# Engineering a nanobody against glycine cleavage system H protein

Target, glycine cleavage system H protein: MDRKLKFNESHEWIKDNGNGTITIGISDHAQQLLGDVVFVDLPKVGRKVKIGEGFSLVESAKVVSNIYAPVNGEIVEVNKILERKPELINEEPFNGGWIVKIKLTDNCNLDHLMTAGVYQASIEN

Starting nanobody, numbered sequentially along the chain: QVQLQESGGGLVQAGGSLRLSCAASGSKVSKYIMTWYRQAPGKQREWVATMLTSGFPSYASSVEGRFTLSRDNAKNTVYLQMNSLKPEDTAVYYCNLERGVTNYWGQGTQVTVSS

Structure prediction before any mutation:
């Protein structure tokens, strides 16, 4: 697990791209709990999101899980490959399995999110 | 197992108020993300408001300033206070609890706002 990643309490990982945008996906822990992913309901580019908003869904054979926005911002890119290869979420959760990129609002930062160490401790209990 | 029961819906005139309740059993509302959604006939389900485990509330732009989340941990219940209701708020309102990656849903409560 990349120690520079941040994590939401709903198991999204957040990579700060360093340019006012972030990339998000679901953690390795979350994809293990889900099992084999068969569908991702990707949002449209341009959609605005707020912290705690369920803006997308990941469906496995076992469950349907919400993806929650970790920041206030705007969807600027979606991983369209997941429409035909949703299993990338299982195979490469931190790489090819990324889901959306979000442009942060001017007043939004990442200080409310967990560090990788805090997140790792939270899922071990 | 986890069960959610919504209540407090009904028929109300525009400008009126309702308080929805989501009572949980089998899980504590304070430990997991609690979310309200709504669905009007012929429309996709729409996010309304989320309460994070910290108690921090977030609201859809369409309801911000009019709706207020609260939580009573002793009653294991989340509330949605809906003020200044508009006909476009007419929908079935659903409560959601996320534990791990599993989402639990209530059966919904109907809110109808007459003009």
């Amino acid at each position: 697990m990349d120690r520079k990643l941040k994590f939401n309490e709903s198991h999204e990982w957040i990579k700060d791209n360093g340019n006012g945008t972030i990339t998000i996906g679901i953690s390795d822990h979350a994809q293990q709990l889900l099992g084999d992913v068969v569908f991702v309901d990707l949002p449209k580019v341009g959609r605005k999101v707020k912290i705690g908003e369920g803006f997308s869904l990941v469906e496995s054979a076992k469950v349907v899980s919400n993806i929650y926005a970790p920041v206030n911002g705007e969807i600027v890119e979606v991983n369209k490959i997941l429409e035909r290869k949703p299993e990338l979420i299982n195979e490469e959760p931190f790489n090819g399995g990324w889901i959306v990129k979000i442009k942060l609002t001017d007043n939004c930062n990442l200080d409310h999110l967990m560090t990788a160490g805090v997140y790792q401790a939270s899922i071990e209990n | 197992q986890v069960q959610l029961q919504e209540s407090g819906g009904g028929l109300v005139q525009a400008g009126g108020s309702l308080r929805l309740s989501c009572a949980a059993s089998g899980s504590k509302v304070s430990k997991y993300i609690m979310t309200w959604y709504r669905q009007a006939p012929g429309k996709q389900r729409e996010w309304v408001a989320t309460m994070l485990t910290s108690g921090f509330p977030s609201y859809a732009s369409s309801v911000e300033g009019r709706f207020t989340l609260s939580r009573d941990n002793a009653k294991n219940t989340v509330y949605l206070q809906m003020n200044s209701l508009k006909p476009e708020d007419t929908a079935v309102y659903y409560c959601n609890l996320e534990r791990g990656v599993t989402n639990y849903w209530g059966q919904g409560t109907q809110v109808t706002v007459s003009s």

All structures and binding outcomes described here were computed, not measured.

## 1. N103P

With N103P engineered into the nanobody, the target was predicted to find it a much tighter partner. In CDR3, Asn103 had hydrogen-bonded to target Asn66, whereas Pro103 packed against target Val64. Meanwhile, binder Glu98 gained hydrogen bonds to target Ser65 and Asn66. Proline restricts the backbone and may have settled the loop in a shape that suited Glu98. This mutant became the current lead.

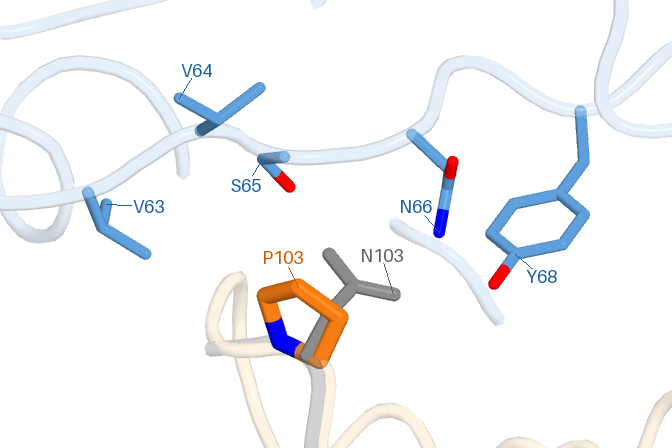
N103P, with the old side chain in gray, the new one in orange, and target Val64, Ser65, Asn66 and Tyr68 in blue. Here and below, any dashes link polar atoms that lie close in one sampled model; the text goes by what most predictions agree on, which may be fewer bonds.

## 2. Y59E/T102F

For the Y59E/T102F mutant, the predicted strength of binding stayed about the same. CDR2 residue 59 bonded to target Lys50 through its backbone, which glutamate supplied just as tyrosine had. In CDR3, Phe102 rested on target Val63 as Thr102 had, reaching no new partner. Neither replacement was kept.

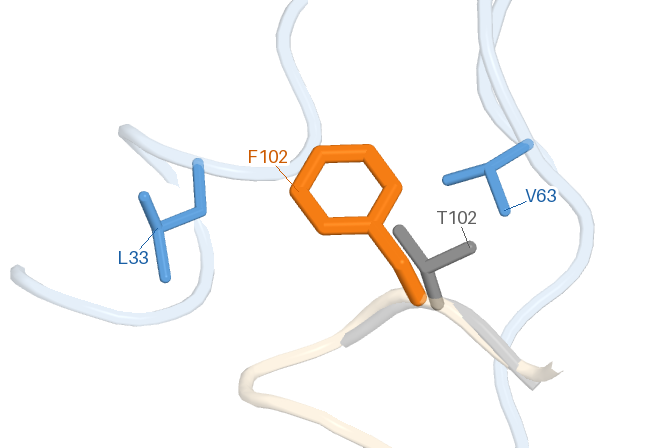
T102F beside target Leu33 and Val63.

## 3. T35N/Y59G

In the T35N/Y59G mutant, the modelled interaction was greatly weakened, and no reliable binding arrangement emerged. Thr35 in CDR1 had only grazed target Tyr68, and binder Tyr59 had bonded through its backbone, so the old contacts offered little explanation. The pair was discarded.

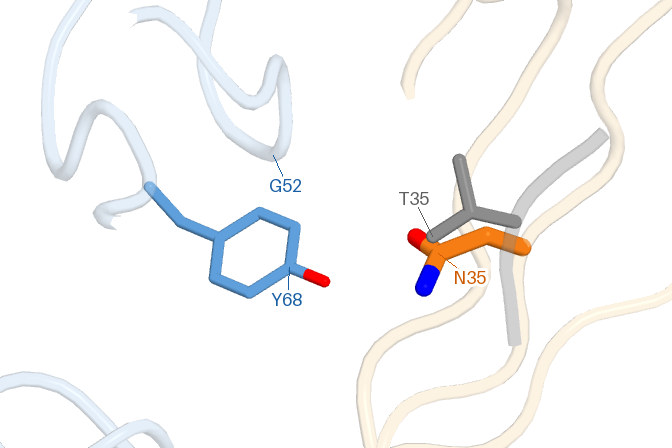
T35N near target Gly52 and Tyr68.

## 4. I33L

Swapped into the current lead, I33L did not appreciably alter predicted binding. Ile33 in CDR1 had packed against target Glu9, Ser10 and Tyr68, and its isomer leucine lost only Ser10. New packing of binder Trp47 on target Gly52 and binder Leu52 on target Ile51 may have compensated. Ile33 was retained.

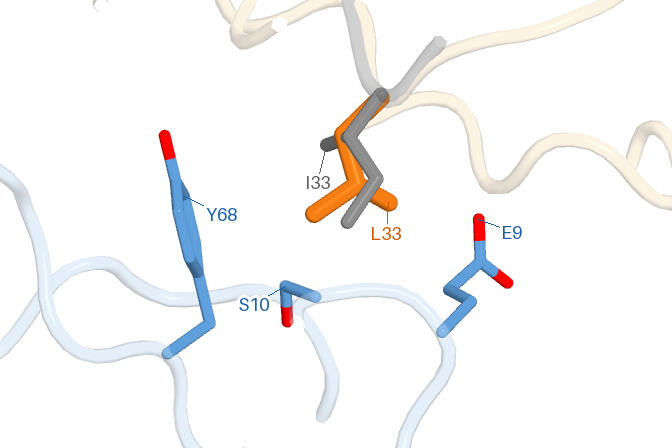
I33L with target Glu9, Ser10 and Tyr68.

## 5. K28L/T53S

K28L/T53S was expected to make the binder superior to the current lead. CDR1 residue 28 made no stable contact as either lysine or leucine. In CDR2, Ser53 preserved the backbone and side-chain hydrogen bonds to target Glu9 but, lacking threonine's methyl group, no longer packed against it. Binder Ile33 also left target Ser10. These contacts did not explain the gain, and both replacements were carried forward.

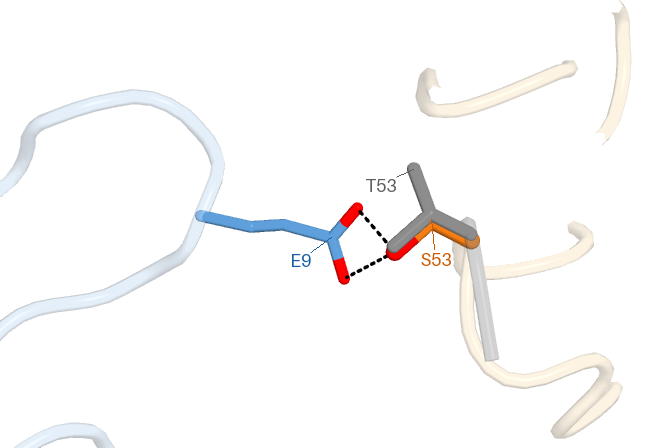
T53S next to target Glu9.

## 6. E98F/P103E

Carrying E98F/P103E, the nanobody was predicted to bind far less readily and could not be placed on the target with confidence. Phenylalanine could not reproduce the hydrogen bonds from binder Glu98 to target Ser65, Asn66 and Tyr68. Binder Glu103 also put a charge where proline had lightly touched target Val63, Val64 and Asn66. Either change could have been responsible, and neither was kept.

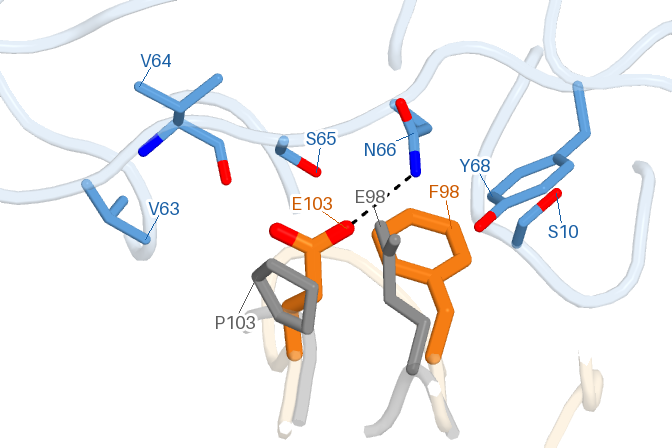
E98F and P103E with target Ser10, Val64, Ser65, Asn66 and Tyr68.

## 7. S58F/E98D

With S58F/E98D, the target was predicted to find the nanobody a much looser partner, and the modelled placement was uncertain. Phe58 in CDR2 lacked the hydroxyl that had bonded to the backbone of target Ile51. Binder Asp98 retained its charge but was perhaps too short to reach target Ser65, Asn66 and Tyr68 together. The current lead stood.

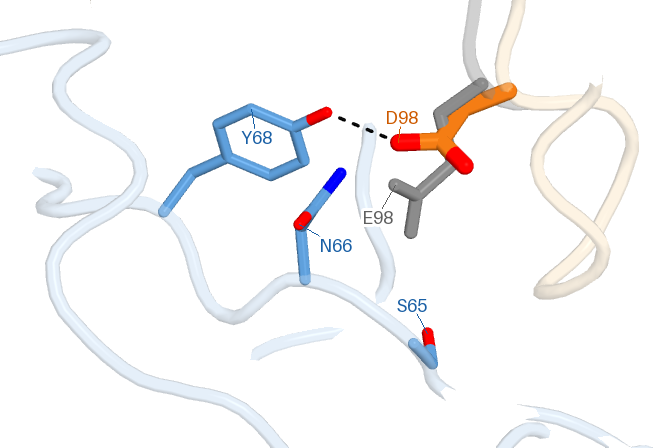
E98D near target Ser65, Asn66 and Tyr68.

## 8. L52F/G100E

For the L52F/G100E mutant, the computed strength of binding shrank sharply despite added contacts. In CDR2, Phe52 extended leucine's packing on target Glu9 to Ile51 and Gly52. In CDR3, Glu100 bonded to target His11 and packed on Leu33, both of which glycine had merely brushed. However, framework Ser61 lost its hydrogen bond to target Lys50, suggesting that the added bulk shifted the binder. The mutant was set aside.

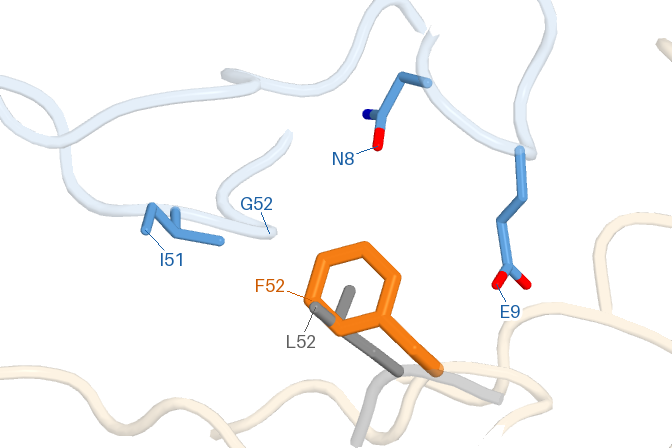
L52F among target Asn8, Glu9, Ile51 and Gly52.

## 9. E98T/G100M

In the E98T/G100M mutant, the predicted interaction was severely weakened. Binder Thr98 still engaged target Tyr68 but no longer bonded to Ser65 or Asn66, while binder Met100 only skimmed target His11, His29 and Leu33. New hydrogen bonds from binder Tyr37 to target Asn66 and from the binder's Arg99 backbone to target His11 apparently did not compensate. Both replacements were dropped.

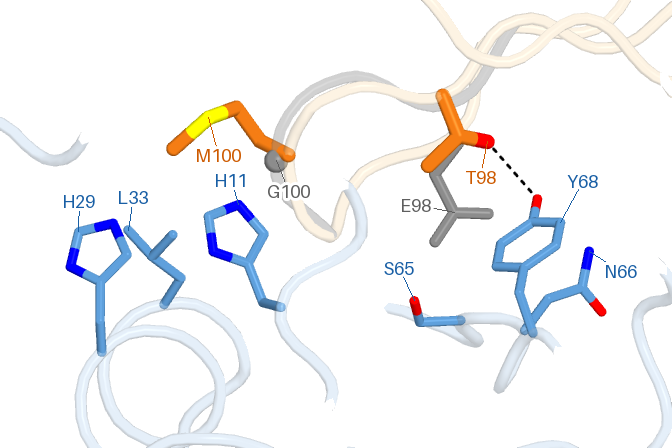
E98T and G100M with target His11, Leu33, Ser65, Asn66 and Tyr68.

## 10. P103N

Introduced into the current lead, P103N impaired predicted binding. The restored Asn103 hydrogen-bonded to target Asn66 and Tyr68, but binder Glu98 lost its bonds to Ser65 and the Asn66 side chain. Together with the first mutant, this suggested that proline helped by letting Glu98 engage that strand. Pro103 stayed.

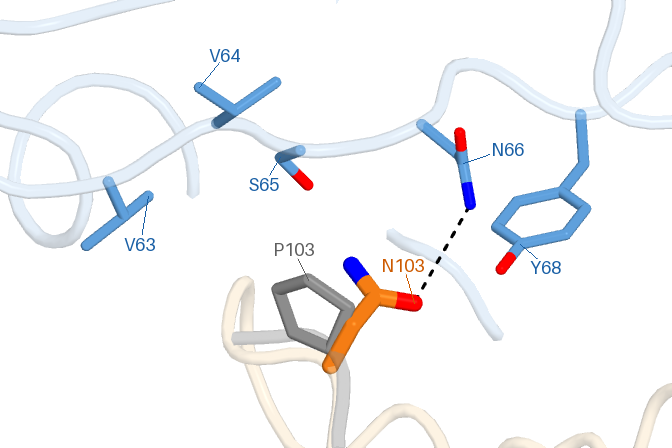
P103N alongside target Val64, Ser65, Asn66 and Tyr68.

## 11. E98P

E98P was expected to make the binder far inferior to the current lead, and it yielded no dependable model of the complex. This lone replacement removed the carboxylate that had bonded to target Ser65, Asn66 and Tyr68. Proline also lacks a backbone NH and may have distorted CDR3, so the loss could not be assigned to the missing bonds alone. Glu98 was retained.

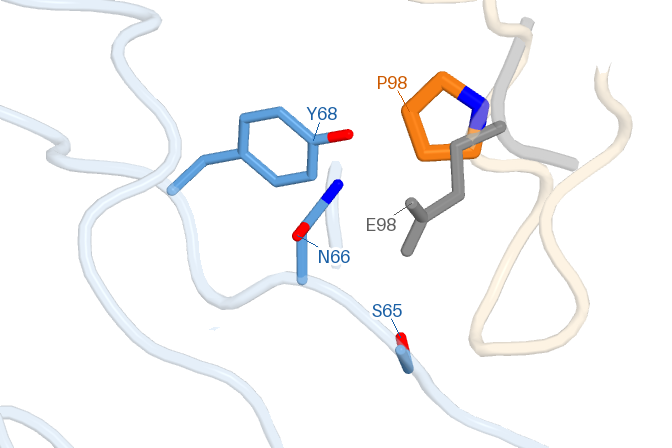
E98P near target Ser65, Asn66 and Tyr68.

## 12. I33M/T50L/F56Y

Bearing I33M/T50L/F56Y, the nanobody was predicted to bind much less readily, with no trustworthy placement. Binder Ile33 had packed on target Glu9 and Tyr68, and binder Phe56 had scarcely touched target Ile51. Thr50 in CDR2 had packed on target Gly52 and bonded to its backbone, a bond that leucine's side chain cannot make. That was a plausible but unisolated cause, and all three replacements were discarded.

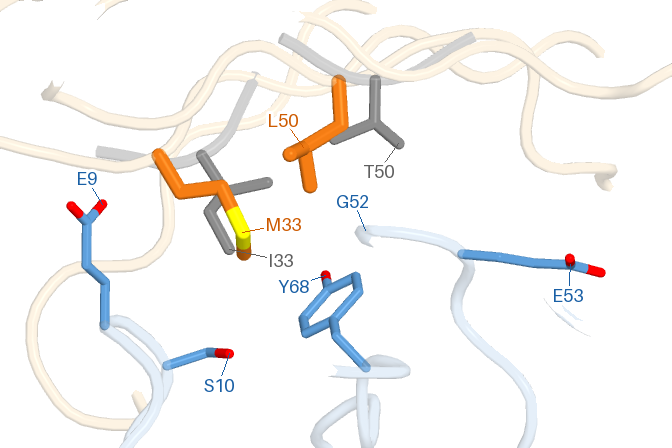
I33M and T50L with target Glu9, Gly52, Glu53 and Tyr68.

## 13. Y59D/N96L/G100M

With Y59D/N96L/G100M, the target was predicted to find the nanobody a far looser partner. Binder Asp59 added a salt bridge to target Lys50, but binder Ser61 lost its bond to that lysine. In CDR3, Leu96 remained as marginal to target Asn66 and Tyr68 as asparagine had been, while Met100 packed on target Leu33. The contacts did not account for so large a decline, although the loop may have needed glycine's flexibility at 100. The current lead was unchanged.

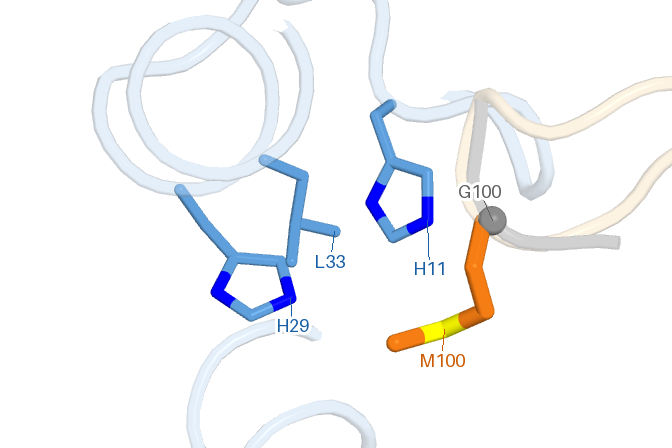
G100M beside target His11, His29 and Leu33.

## 14. L52I/Y59G/E98L

For the L52I/Y59G/E98L mutant, the modelled strength of binding fell steeply. Binder Ile52 largely withdrew from target Glu9. Binder Gly59 kept the backbone bond to target Lys50, but the Ser61 bond was lost. Binder Leu98 exchanged glutamate's hydrogen bonds for packing on target Ser10 and Tyr68, with Pro103 offering no polar side chain in their place. None of the replacements was kept.

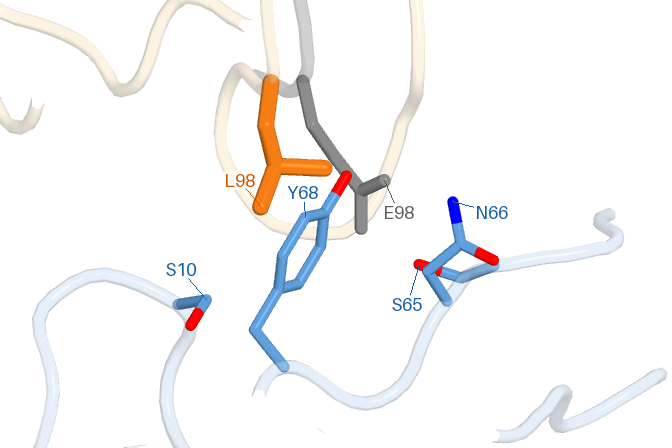
E98L with target Ser10, Ser65, Asn66 and Tyr68.

## 15. Y32H/E98F/P103N

In the Y32H/E98F/P103N mutant, the predicted interaction was strengthened. His32 in CDR1, like tyrosine, only brushed target Glu9. Binder Phe98 gave up glutamate's hydrogen bonds and packed on target Ser10 and Tyr68. Binder Asn103 bonded to target Asn66, Tyr68 and the Val64 backbone, and framework Tyr37 also bonded to Asn66.

E98F had fared poorly alongside Glu103, as had P103N alongside Glu98. Positions 98 and 103 therefore appeared coupled, with an aromatic ring at 98 acceptable when asparagine took over the polar contacts. A contribution from His32 could not be excluded. This mutant became the current lead.

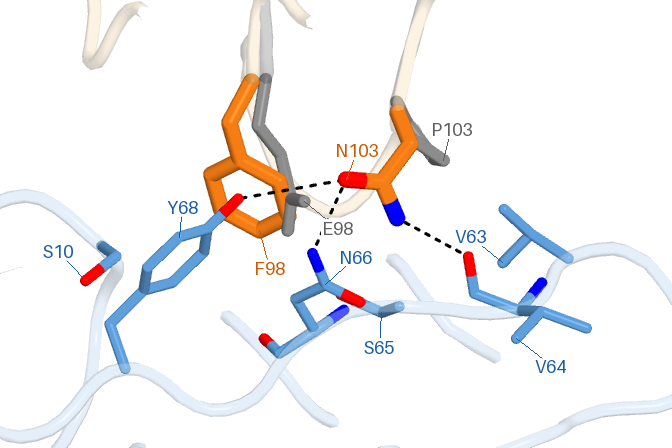
E98F and P103N with target Ser10, Val64, Asn66 and Tyr68.

## 16. T50H/L52Y/N103H

Swapped into the current lead, T50H/L52Y/N103H greatly impaired predicted binding. Binder His50 kept the backbone bond to target Gly52 and reached Tyr68. Binder Tyr52 spread over target Asn8, Glu9, Ile51 and His112, far beyond leucine's slight contacts. Binder His103 engaged target Asn66 and Tyr68 but lost the Val64 backbone, and binder Ser61 released target Lys50. The larger rings may have displaced the binder, and they were not kept.

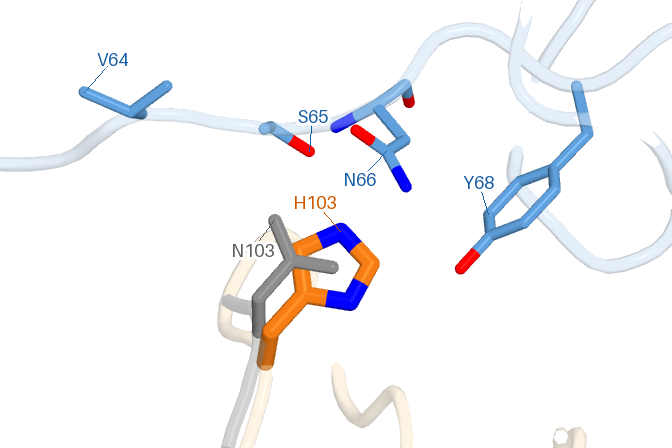
N103H against target Val64, Ser65, Asn66 and Tyr68.

## 17. L52R/V101I

L52R/V101I was expected to leave the binder markedly inferior to the current lead. Binder Arg52 packed on target Ile51 but formed no salt bridge with nearby Glu9. In CDR3, Val101 had nestled against target Ala30, Leu33 and Leu34, and the larger isoleucine traded Leu34 for Val63 while keeping its backbone bond to Ser65. A poorer fit there or the charge at 52 could have caused the decline. The pair was discarded.

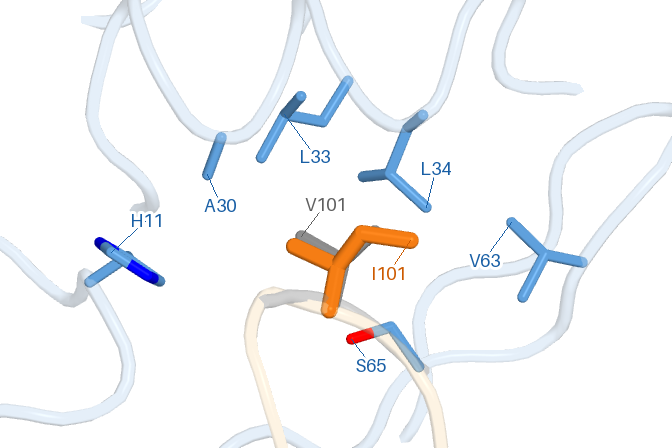
V101I among target Ala30, Leu33, Leu34, Val63 and Ser65.

## 18. L52Y/Y59N/G100Y

Carrying L52Y/Y59N/G100Y, the nanobody was predicted to bind far less readily. Binder Tyr52 packed on target Glu9, Ile51 and Gly52 and bonded to the Gly52 backbone. Binder Asn59 kept the backbone bond to target Lys50, and binder Tyr100 made one to target His11. However, binder Ile33 left target Tyr68 and binder Ser61 again released Lys50, suggesting that the new contacts came at the expense of established ones. The current lead was retained.

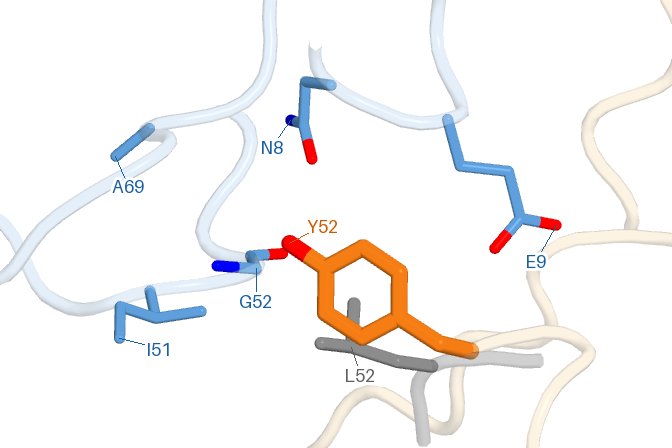
L52Y with target Asn8, Glu9, Ile51 and Gly52.

## The final design and what the target favored

The best design was mutant 15, which differed from the start by K28L/Y32H/T53S/E98F, with position 103 back at asparagine. It was predicted to bind far better than the starting nanobody, through a confidently modelled interface.

Final sequence: QVQLQESGGGLVQAGGSLRLSCAASGSLVSKHIMTWYRQAPGKQREWVATMLSSGFPSYASSVEGRFTLSRDNAKNTVYLQMNSLKPEDTAVYYCNLFRGVTNYWGQGTQVTVSS

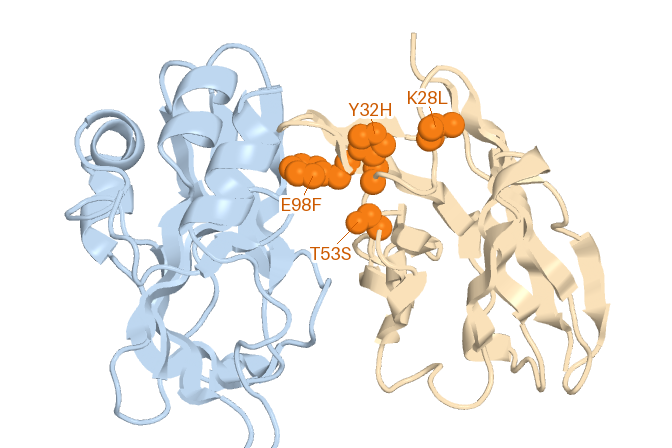
The final complex, with the target in pale blue, the binder in pale orange and side chains that differ from the start as orange spheres.

Along the target strand from Val63 to Tyr68, the predictions favored a matched pair at binder positions 98 and 103. Glu98 could supply the hydrogen bonds beside Pro103 or, in the best design, Asn103 could supply them while Phe98 packed on target Ser10 and Tyr68. Binder Tyr37 added a bond to target Asn66, and compact, hydrophobic Val101 occupied the patch formed by target Ala30, Leu33 and Leu34.

Elsewhere, the favored designs used small hydroxyl side chains, with binder Ser53 bonding to target Glu9 and binder Thr50 and Ser58 to the target backbone at Gly52 and Ile51. Binder position 33 accepted isoleucine or leucine against target Glu9 and Tyr68. Target Lys50 was held by binder Trp47 packing, the Tyr59 backbone, a Ser61 hydrogen bond and a Glu64 salt bridge.

The predictions disfavored proline at binder position 98 and leaving both 98 and 103 without polar side chains. Every mutant that replaced binder Leu52 or Gly100, or lost the Ser61 bond, also fared much worse, although each carried several replacements. Overall, the predictions favored preserving these close-fitting contacts over adding bulk to reach new ones.